User: Which surface does this nanobody cover on its target, a FAS1-like dehydratase domain-containing protein from Chloroflexota?

Target: MEHMPLQDLDSGHEFPPESLVISESEAAAYAAAVGDRSAQPSERVPSMAVIAAGLSRFIKQLGLADGTVEVVHASQEASFNRPITPGDILQIRATLKSNAERRGSRFATVEMLFVDDAGEAVAEASSLIVVNAS

Starting nanobody: QVQLQESGGGLVQAGGSLRLSCAASGTIDSLGAMGWYRQAPGKQREWVAGISSGGRTLYADFVKGRFTISRDNAKNTVFLQMNSLKPEDTAVYYCNRLDTWGNDDDGPWGKGTQVTVSS

This is the structural model for those sequences.
């Protein structure tokens, strides 16, 4: 699988889109892992599970998922227009908002738009990642 | 471990149709959500279509209206019916799971199936 190294991408790069479904069992597993006993995973997916699953798609597209470099998820902003129901299928459209090198580390912001099967935006997110040379 | 095998590709003239299949095998009770991807030479692999375990579907803008994704859960098989094919649809087509968490689950990518659309 070919991927474009992050250092070769300009700000404004549009990623190929991805898709995402989170099952009830995956939502429940996430809620348990973070200790959220008030979660109702049969009715809604935890918001941060959606964001984490989405970001992982684009981390893989960048070739950063194989463990050869350290990737730090340094900050996260998100807003949801509605809760996500388990089994919802979402399209994820992402852009590389910023991409800068400072002192041997690369700081990149990935913006994501989550769109439902009716074409409506259901969530937006901005994730700052830091890639260290190690 | 799940193994995925794509089939159904071939050479077809523009305007033609093909039906791709993605058969899953291995230690699996049922497939969850599944997707089709494609990769043309010199390009990144890109998502084409997805289908939830319950049958809801979503398509990339460039193929909406021409392709239909479907599934047969009893046979752990996903299909992509491709109609009105264009030369720009020429690529290797792959299937994969959509509801898998984690970076370590980067497989199982199969060998894919070549689709070639001549003008």
């Amino acid at each position: 699988m070919e991927h474009m190294p992050l250092q070769d991408l300009d700000s404004g790069h549009e990623f190929p889109p991805e898709s995402l479904v989170i099952s009830e069992s995956e939502a429940a597993a996430y809620a348990a892992a973070v200790g959220d006993r008030s979660a109702q995973p049969s009715e809604r997916v935890p918001s941060m599970a959606v964001i984490a699953a989405g970001l992982s798609r684009f981390i893989k597209q960048l070739g950063l998922a194989d463990g050869t470099v350290e990737v730090v998820h340094a900050s996260q902003e998100a807003s949801f227009n509605r809760p996500i129901t388990p089994g919802d299928i979402l399209q994820i459209r992402a852009t590389l908002k910023s991409n800068a090198e400072r002192r041997g580390s690369r700081f990149a912001t990935v913006e994501m738009l989550f769109v439902d099967d009716a074409g409506e935006a259901v969530a937006e997110a901005s994730s700052l990642i830091v890639v260290n040379a190690s | 471990q799940v193994q995925l095998q794509e089939s159904g590709g071939g050479l077809v003239q523009a305007g033609g149709s093909l039906r791709l299949s993605c058969a899953a095998s291995g230690t699996i009770d049922s497939l969850g959500a599944m997707g089709w991807y494609r990769q043309a030479p010199g390009k990144q692999r890109e998502w084409v279509a997805g289908i939830s375990s319950g049958g809801r579907t979503l398509y990339a803008d460039f193929v909406k209206g021409r392709f239909t994704i479907s599934r047969d859960n009893a046979k752990n098989t996903v299909f992509l019916q491709m109609n009105s094919l264009k030369p720009e649809d020429t690529a290797v087509y792959y299937c994969n799971r959509l509801d898998t968490w984690g970076n370590d689950d980067d497989g199982p990518w199969g060998k894919g199936t070549q689709v070639t659309v001549s003008s």

Model: Numbering each chain sequentially, it covers the target's strands around Ser19 and Ile89, the helices bearing Glu26 and Arg57, and nearby loops. All structures and outcomes here are computed, and none is confirmed by experiment.

User: In the nanobody's CDR2, Ser52 grazes target Val21, Gly87 and Ile89. What does serine 52 to glycine do?

Model: Computed binding drops sharply, and no reliable pose emerges. Such light contacts don't explain that; glycine may loosen the loop.

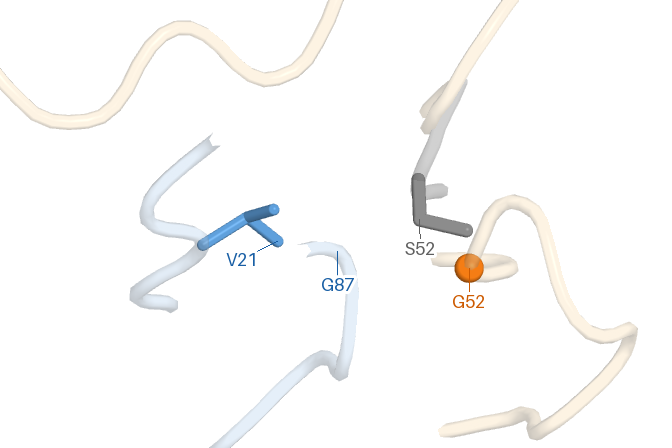
Serine 52 to glycine beside target Val21 and Gly87, with the old side chain gray, the new residue orange and the target blue. The close-ups each come from a single predicted structure, whose polar contacts are dashed; the text counts only contacts that most of the models share.

User: In CDR3, Asp99 sits near target Glu26. What about aspartate 99 to serine?

Model: It is predicted to strengthen binding and becomes the best design so far. Ser99 makes a backbone hydrogen bond with target Arg57, and nanobody Thr100 hydrogen-bonds to Glu26. Removing repulsion between like charges probably helps.

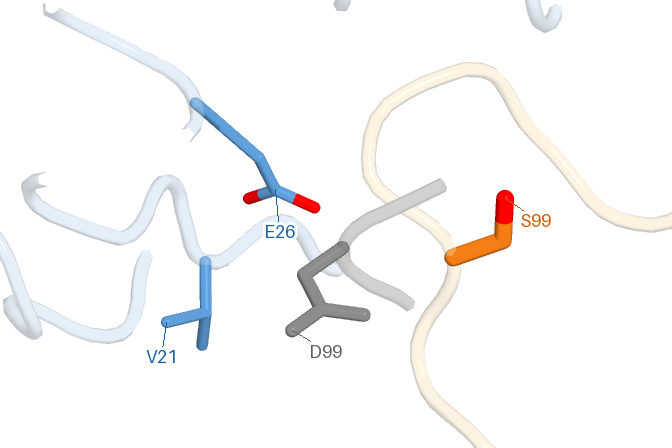
Aspartate 99 to serine, with target Val21 and Glu26.

User: CDR2's Arg56 now forms a salt bridge with target Asp117. And arginine 56 to tyrosine?

Model: The variant scores far below the best design so far, with no dependable pose. The likely cost is the positive charge, which tyrosine cannot supply.

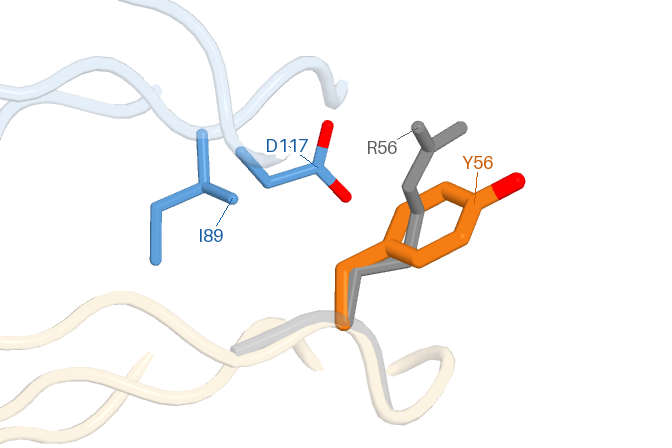
Arginine 56 to tyrosine, laid onto the earlier pose, with target Ile89 and Asp117.

User: CDR2's Gly50, Ile51 and Ser52 all brush target Ile89. How do glycine 50 to valine, isoleucine 51 to leucine and serine 52 to asparagine fare together?

Model: Computed binding goes down. Val50 packs against target Ser19 and Ile89, and Asn52 hydrogen-bonds to target Gly87's backbone, while Leu51 makes no lasting contact. Added contacts evidently guarantee nothing, and no single mutation can be blamed.

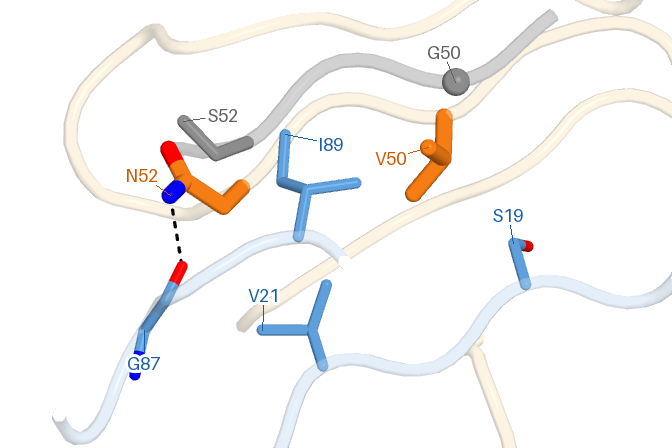
Serine 52 to asparagine and glycine 50 to valine, with target Ser19, Val21, Gly87 and Ile89.

User: In CDR3, Leu98 rests on target Ser19 and Ile89, Gly102's backbone hydrogen-bonds to target Lys60, and Asn103 grazes that lysine. What about leucine 98 to phenylalanine, glycine 102 to aspartate and asparagine 103 to leucine?

Model: This is a much poorer predicted binder, lacking a trustworthy pose. Phenylalanine might crowd the strands, but the effects cannot be separated.

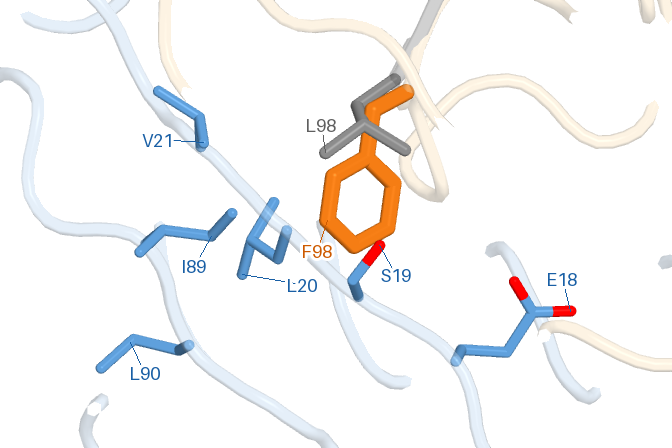
Leucine 98 to phenylalanine, laid onto the earlier pose, with target Ser19, Val21 and Ile89.

User: CDR3's Asp104 forms a salt bridge with target Lys60. What does aspartate 104 to glutamate do?

Model: It is predicted to weaken binding. Glu104 loses the bridge and only skims target Arg57. The charge is unchanged, so the longer side chain probably misplaces it.

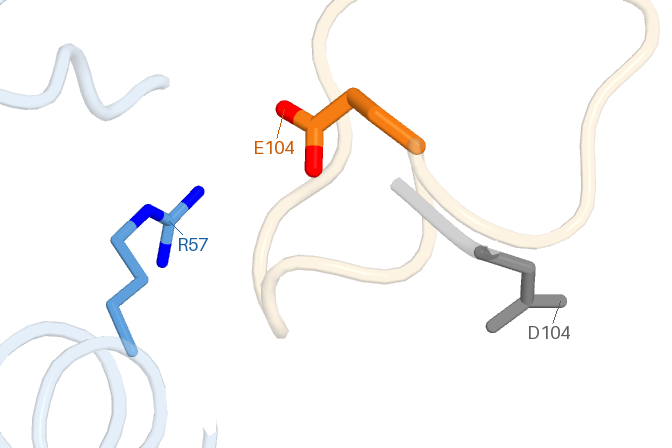
Aspartate 104 to glutamate near target Arg57, with the old binder laid onto the new pose.

User: Nanobody Arg56 pairs with target Asp117, Gly102 with target Lys60, and Asp105 touches target Met1 and His3. What about arginine 56 to threonine, glycine 102 to threonine and aspartate 105 to serine?

Model: Computed binding falls steeply, and the placement becomes uncertain. Losing the arginine could suffice, though the other mutations may contribute.

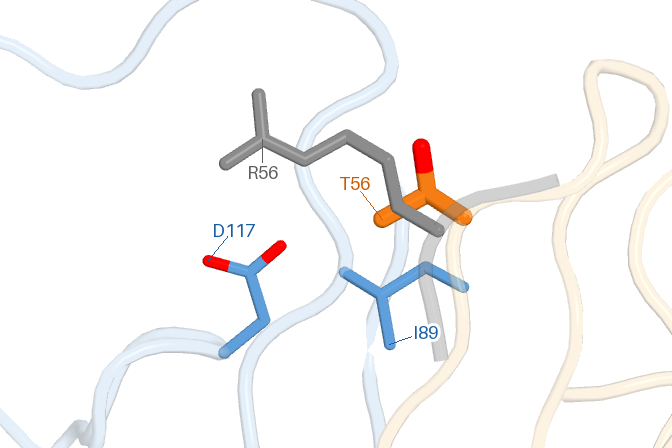
Arginine 56 to threonine, with target Ile89 and Asp117.

User: Nanobody Ser52 still lightly touches target Gly87 and Ile89. And serine 52 to leucine?

Model: It scores far lower, without a credible pose. Since glycine also fares badly, serine may be small enough to fit while still supporting the loop's shape.

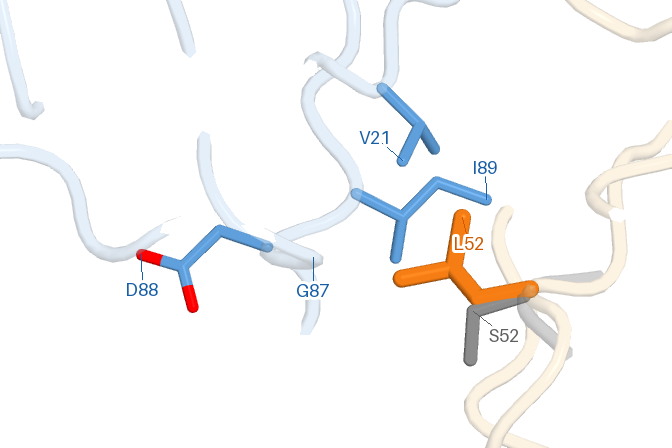
Serine 52 to leucine, laid onto the earlier pose, with target Val21, Gly87, Asp88 and Ile89.

User: Nanobody Gly102 has its backbone bond to target Lys60. What happens with glycine 102 to leucine alone?

Model: Computed binding rises sharply, making this the best design so far. Leu102 packs against target Glu26 and hydrogen-bonds to it through the backbone, while nanobody Leu98 gains contact with target Val21. The side chain probably helps CDR3 settle against the helix.

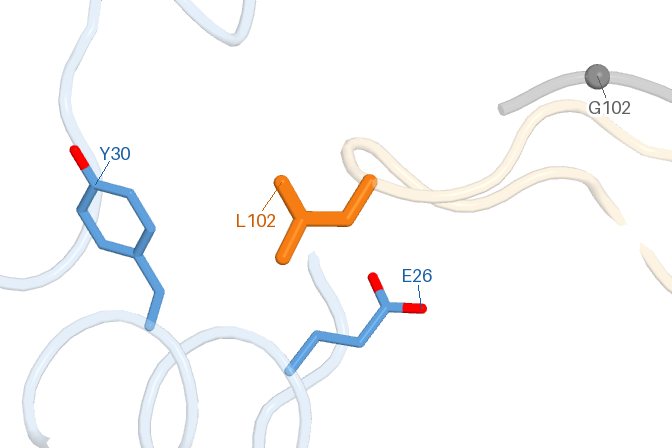
Glycine 102 to leucine near target Glu26 and Tyr30, with the old binder laid onto the new pose.

User: Nanobody Arg56 now touches target Ile89, hydrogen-bonds to target Gly87's backbone and bridges to target Asp117. What about arginine 56 to alanine?

Model: It is predicted to weaken binding greatly, leaving no convincing pose. Small alanine does poorly just as bulky tyrosine does, suggesting that arginine's charge and reach matter.

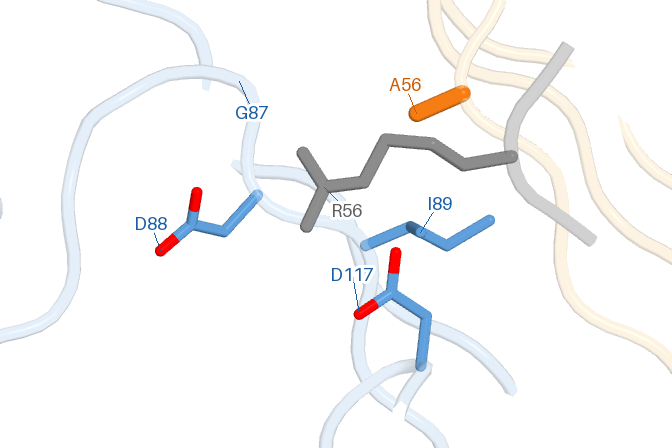
Arginine 56 to alanine, with target Gly87, Asp88, Ile89 and Asp117.

User: Nanobody Leu102 lies against target Glu26. And leucine 102 to isoleucine?

Model: The variant is a far poorer predicted binder. Ile102 keeps no stable target contact, and nanobody Ser99 returns to its earlier bond with target Arg57. Branching next to the backbone may disfavor the loop shape that leucine allows.

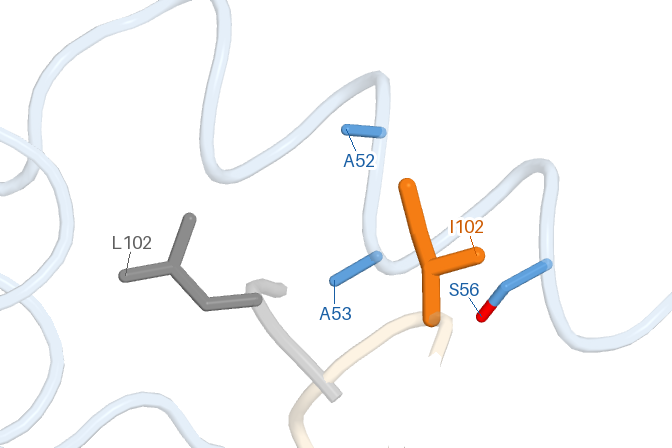
Leucine 102 to isoleucine near target Ala52, Ala53 and Ser56, with the old binder laid onto the new pose.

User: Nanobody Arg56 pairs with target Asp117, Leu98 rests on target Ser19, Val21 and Ile89, and Asp106 pairs with target Lys60. What about arginine 56 to leucine, leucine 98 to histidine and aspartate 106 to tyrosine?

Model: It scores far below the best design so far, with no reliable pose. Salt bridges and nonpolar packing are put at risk together, so the cause is unresolved.

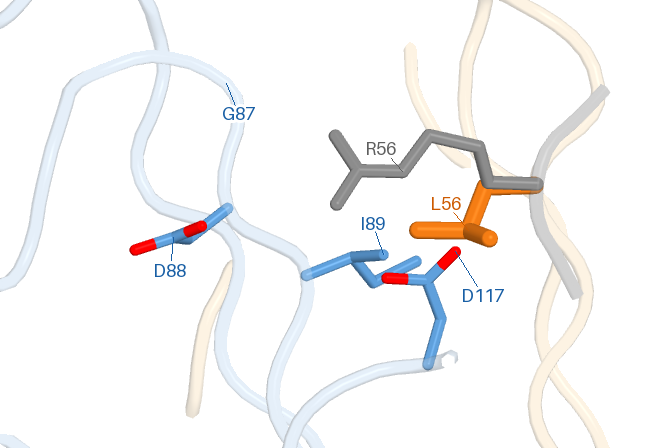
Arginine 56 to leucine, laid onto the earlier pose, with target Gly87, Asp88, Ile89 and Asp117.

User: CDR2's Leu58 lies across target Ile89, Leu90, Gln91 and Asp117. What does leucine 58 to isoleucine do?

Model: Computed binding is about unchanged, so leucine stays. Ile58 keeps those contacts except Gln91, suggesting that this patch accepts either shape.

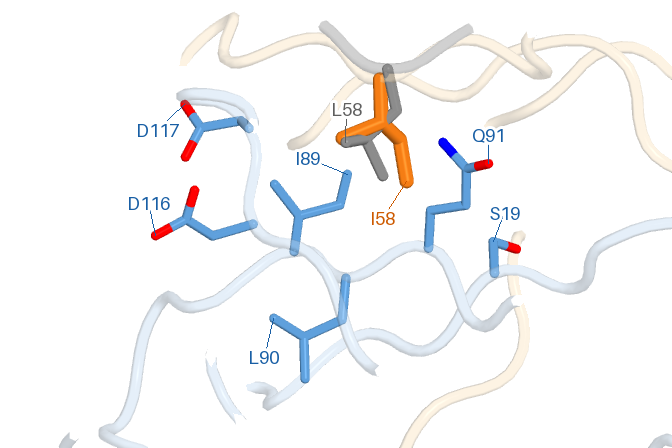
Leucine 58 to isoleucine, with target Ile89, Leu90, Gln91 and Asp117.

User: Nanobody Ser53 has no lasting contact, Leu58 covers that patch, and Ser99 hydrogen-bonds to the backbone of target Ser19 and Val21. What about serine 53 to aspartate, leucine 58 to isoleucine and serine 99 to proline?

Model: This is a better predicted binder and becomes the best design so far. Pro99 keeps the Val21 bond and packs on target Ser19, Leu20 and Arg57. Ile58 adds target Asp116, while Asp53 makes no steady contact. Proline may stiffen CDR3 usefully, but its share is not isolated.

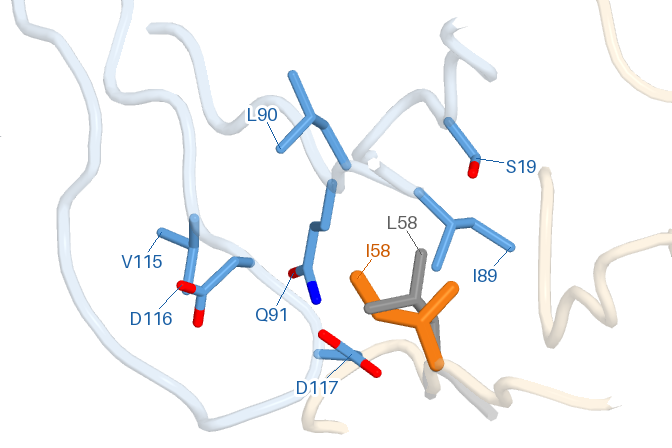
Leucine 58 to isoleucine, with target Ile89, Leu90, Gln91, Asp116 and Asp117.

User: Nanobody Ile58 spans target Ile89 to Gln91, plus Asp116 and Asp117. And isoleucine 58 to valine?

Model: It scores about level, and isoleucine stays. Val58 retains only Ile89 and Asp117, so the other contacts seem dispensable.

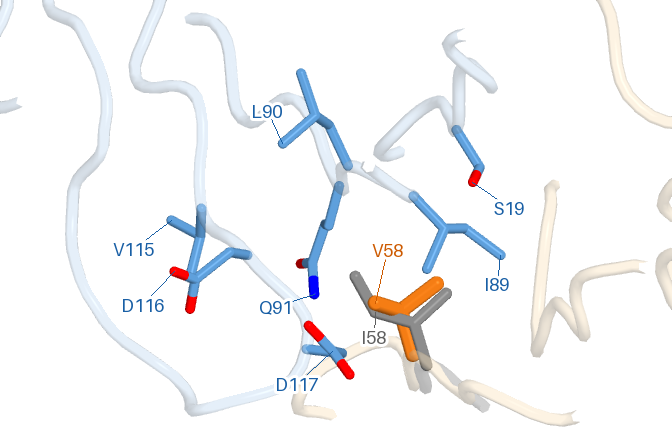
Isoleucine 58 to valine, with target Ile89, Gln91, Asp116 and Asp117.

User: Nanobody Leu102 still meets target Glu26. What about leucine 102 to glutamine?

Model: Predicted binding hardly moves, so leucine remains. Gln102 preserves both the packing and the backbone bond. Like leucine, it is unbranched next to the backbone, so shape probably matters more than hydrophobicity.

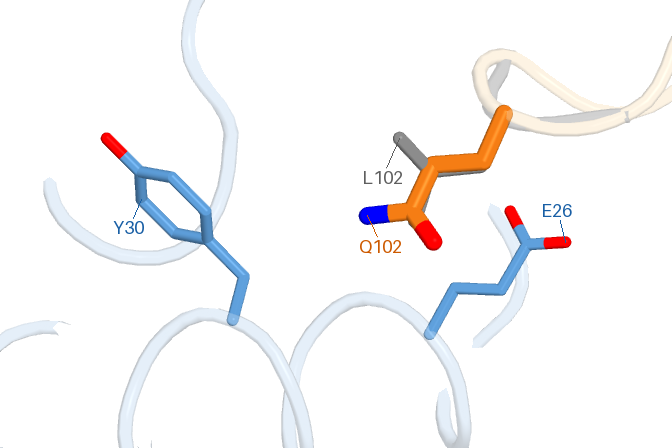
Leucine 102 to glutamine, with target Glu26 and Tyr30.

User: CDR1's Asp29 has no stable contact. CDR3's Trp101 nestles among target Ile22, Ala27, Tyr30, Pro46, Ala49 and Val50, and Asp106 now pairs with target Arg57. What about aspartate 29 to serine, tryptophan 101 to phenylalanine and aspartate 106 to proline?

Model: Computed binding stays about the same, and the variant is not kept. Phe101 occupies much of the same pocket and keeps the backbone bond to target Val21, while Ser29 and Pro106 hold no contact. A smaller ring seems tolerable, though opposing effects could cancel.

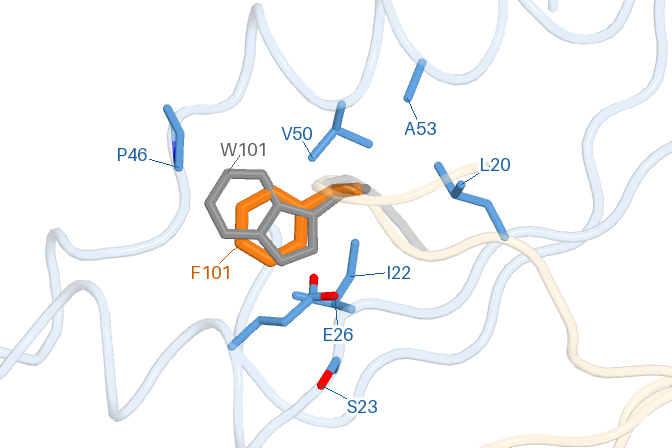
Tryptophan 101 to phenylalanine, with target Ile22, Glu26, Pro46 and Val50.

User: Which design is best overall, and what does this target want?

Model: The best carries serine 53 to aspartate, leucine 58 to isoleucine, aspartate 99 to proline and glycine 102 to leucine. It scores far above the start, with a confidently modelled interface.

Final nanobody: QVQLQESGGGLVQAGGSLRLSCAASGTIDSLGAMGWYRQAPGKQREWVAGISDGGRTIYADFVKGRFTISRDNAKNTVFLQMNSLKPEDTAVYYCNRLPTWLNDDDGPWGKGTQVTVSS

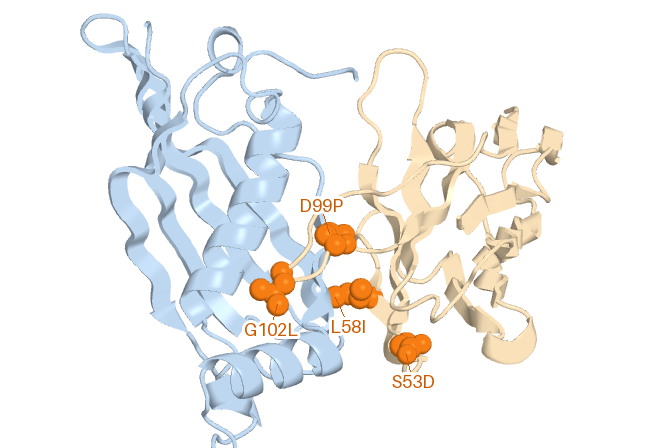
The whole final complex, target pale blue and nanobody pale orange, with side chains that differ from the start as orange spheres.

In CDR2, the predictions favor Arg56 facing target Asp88 and Asp117, serine at 52, and an aliphatic side chain at 58 over target Ile89. In CDR3, they favor uncharged serine or proline at 99, an aromatic ring at 101 in the pocket by target Ile22 and Val50, leucine or glutamine at 102 against target Glu26, and aspartate at 104 toward target Lys60. Leu98 is worth keeping, though it is never changed alone.

They argue against replacing Arg56 or Ser52, an acid at 99, glycine or isoleucine at 102, and lengthening Asp104 to glutamate.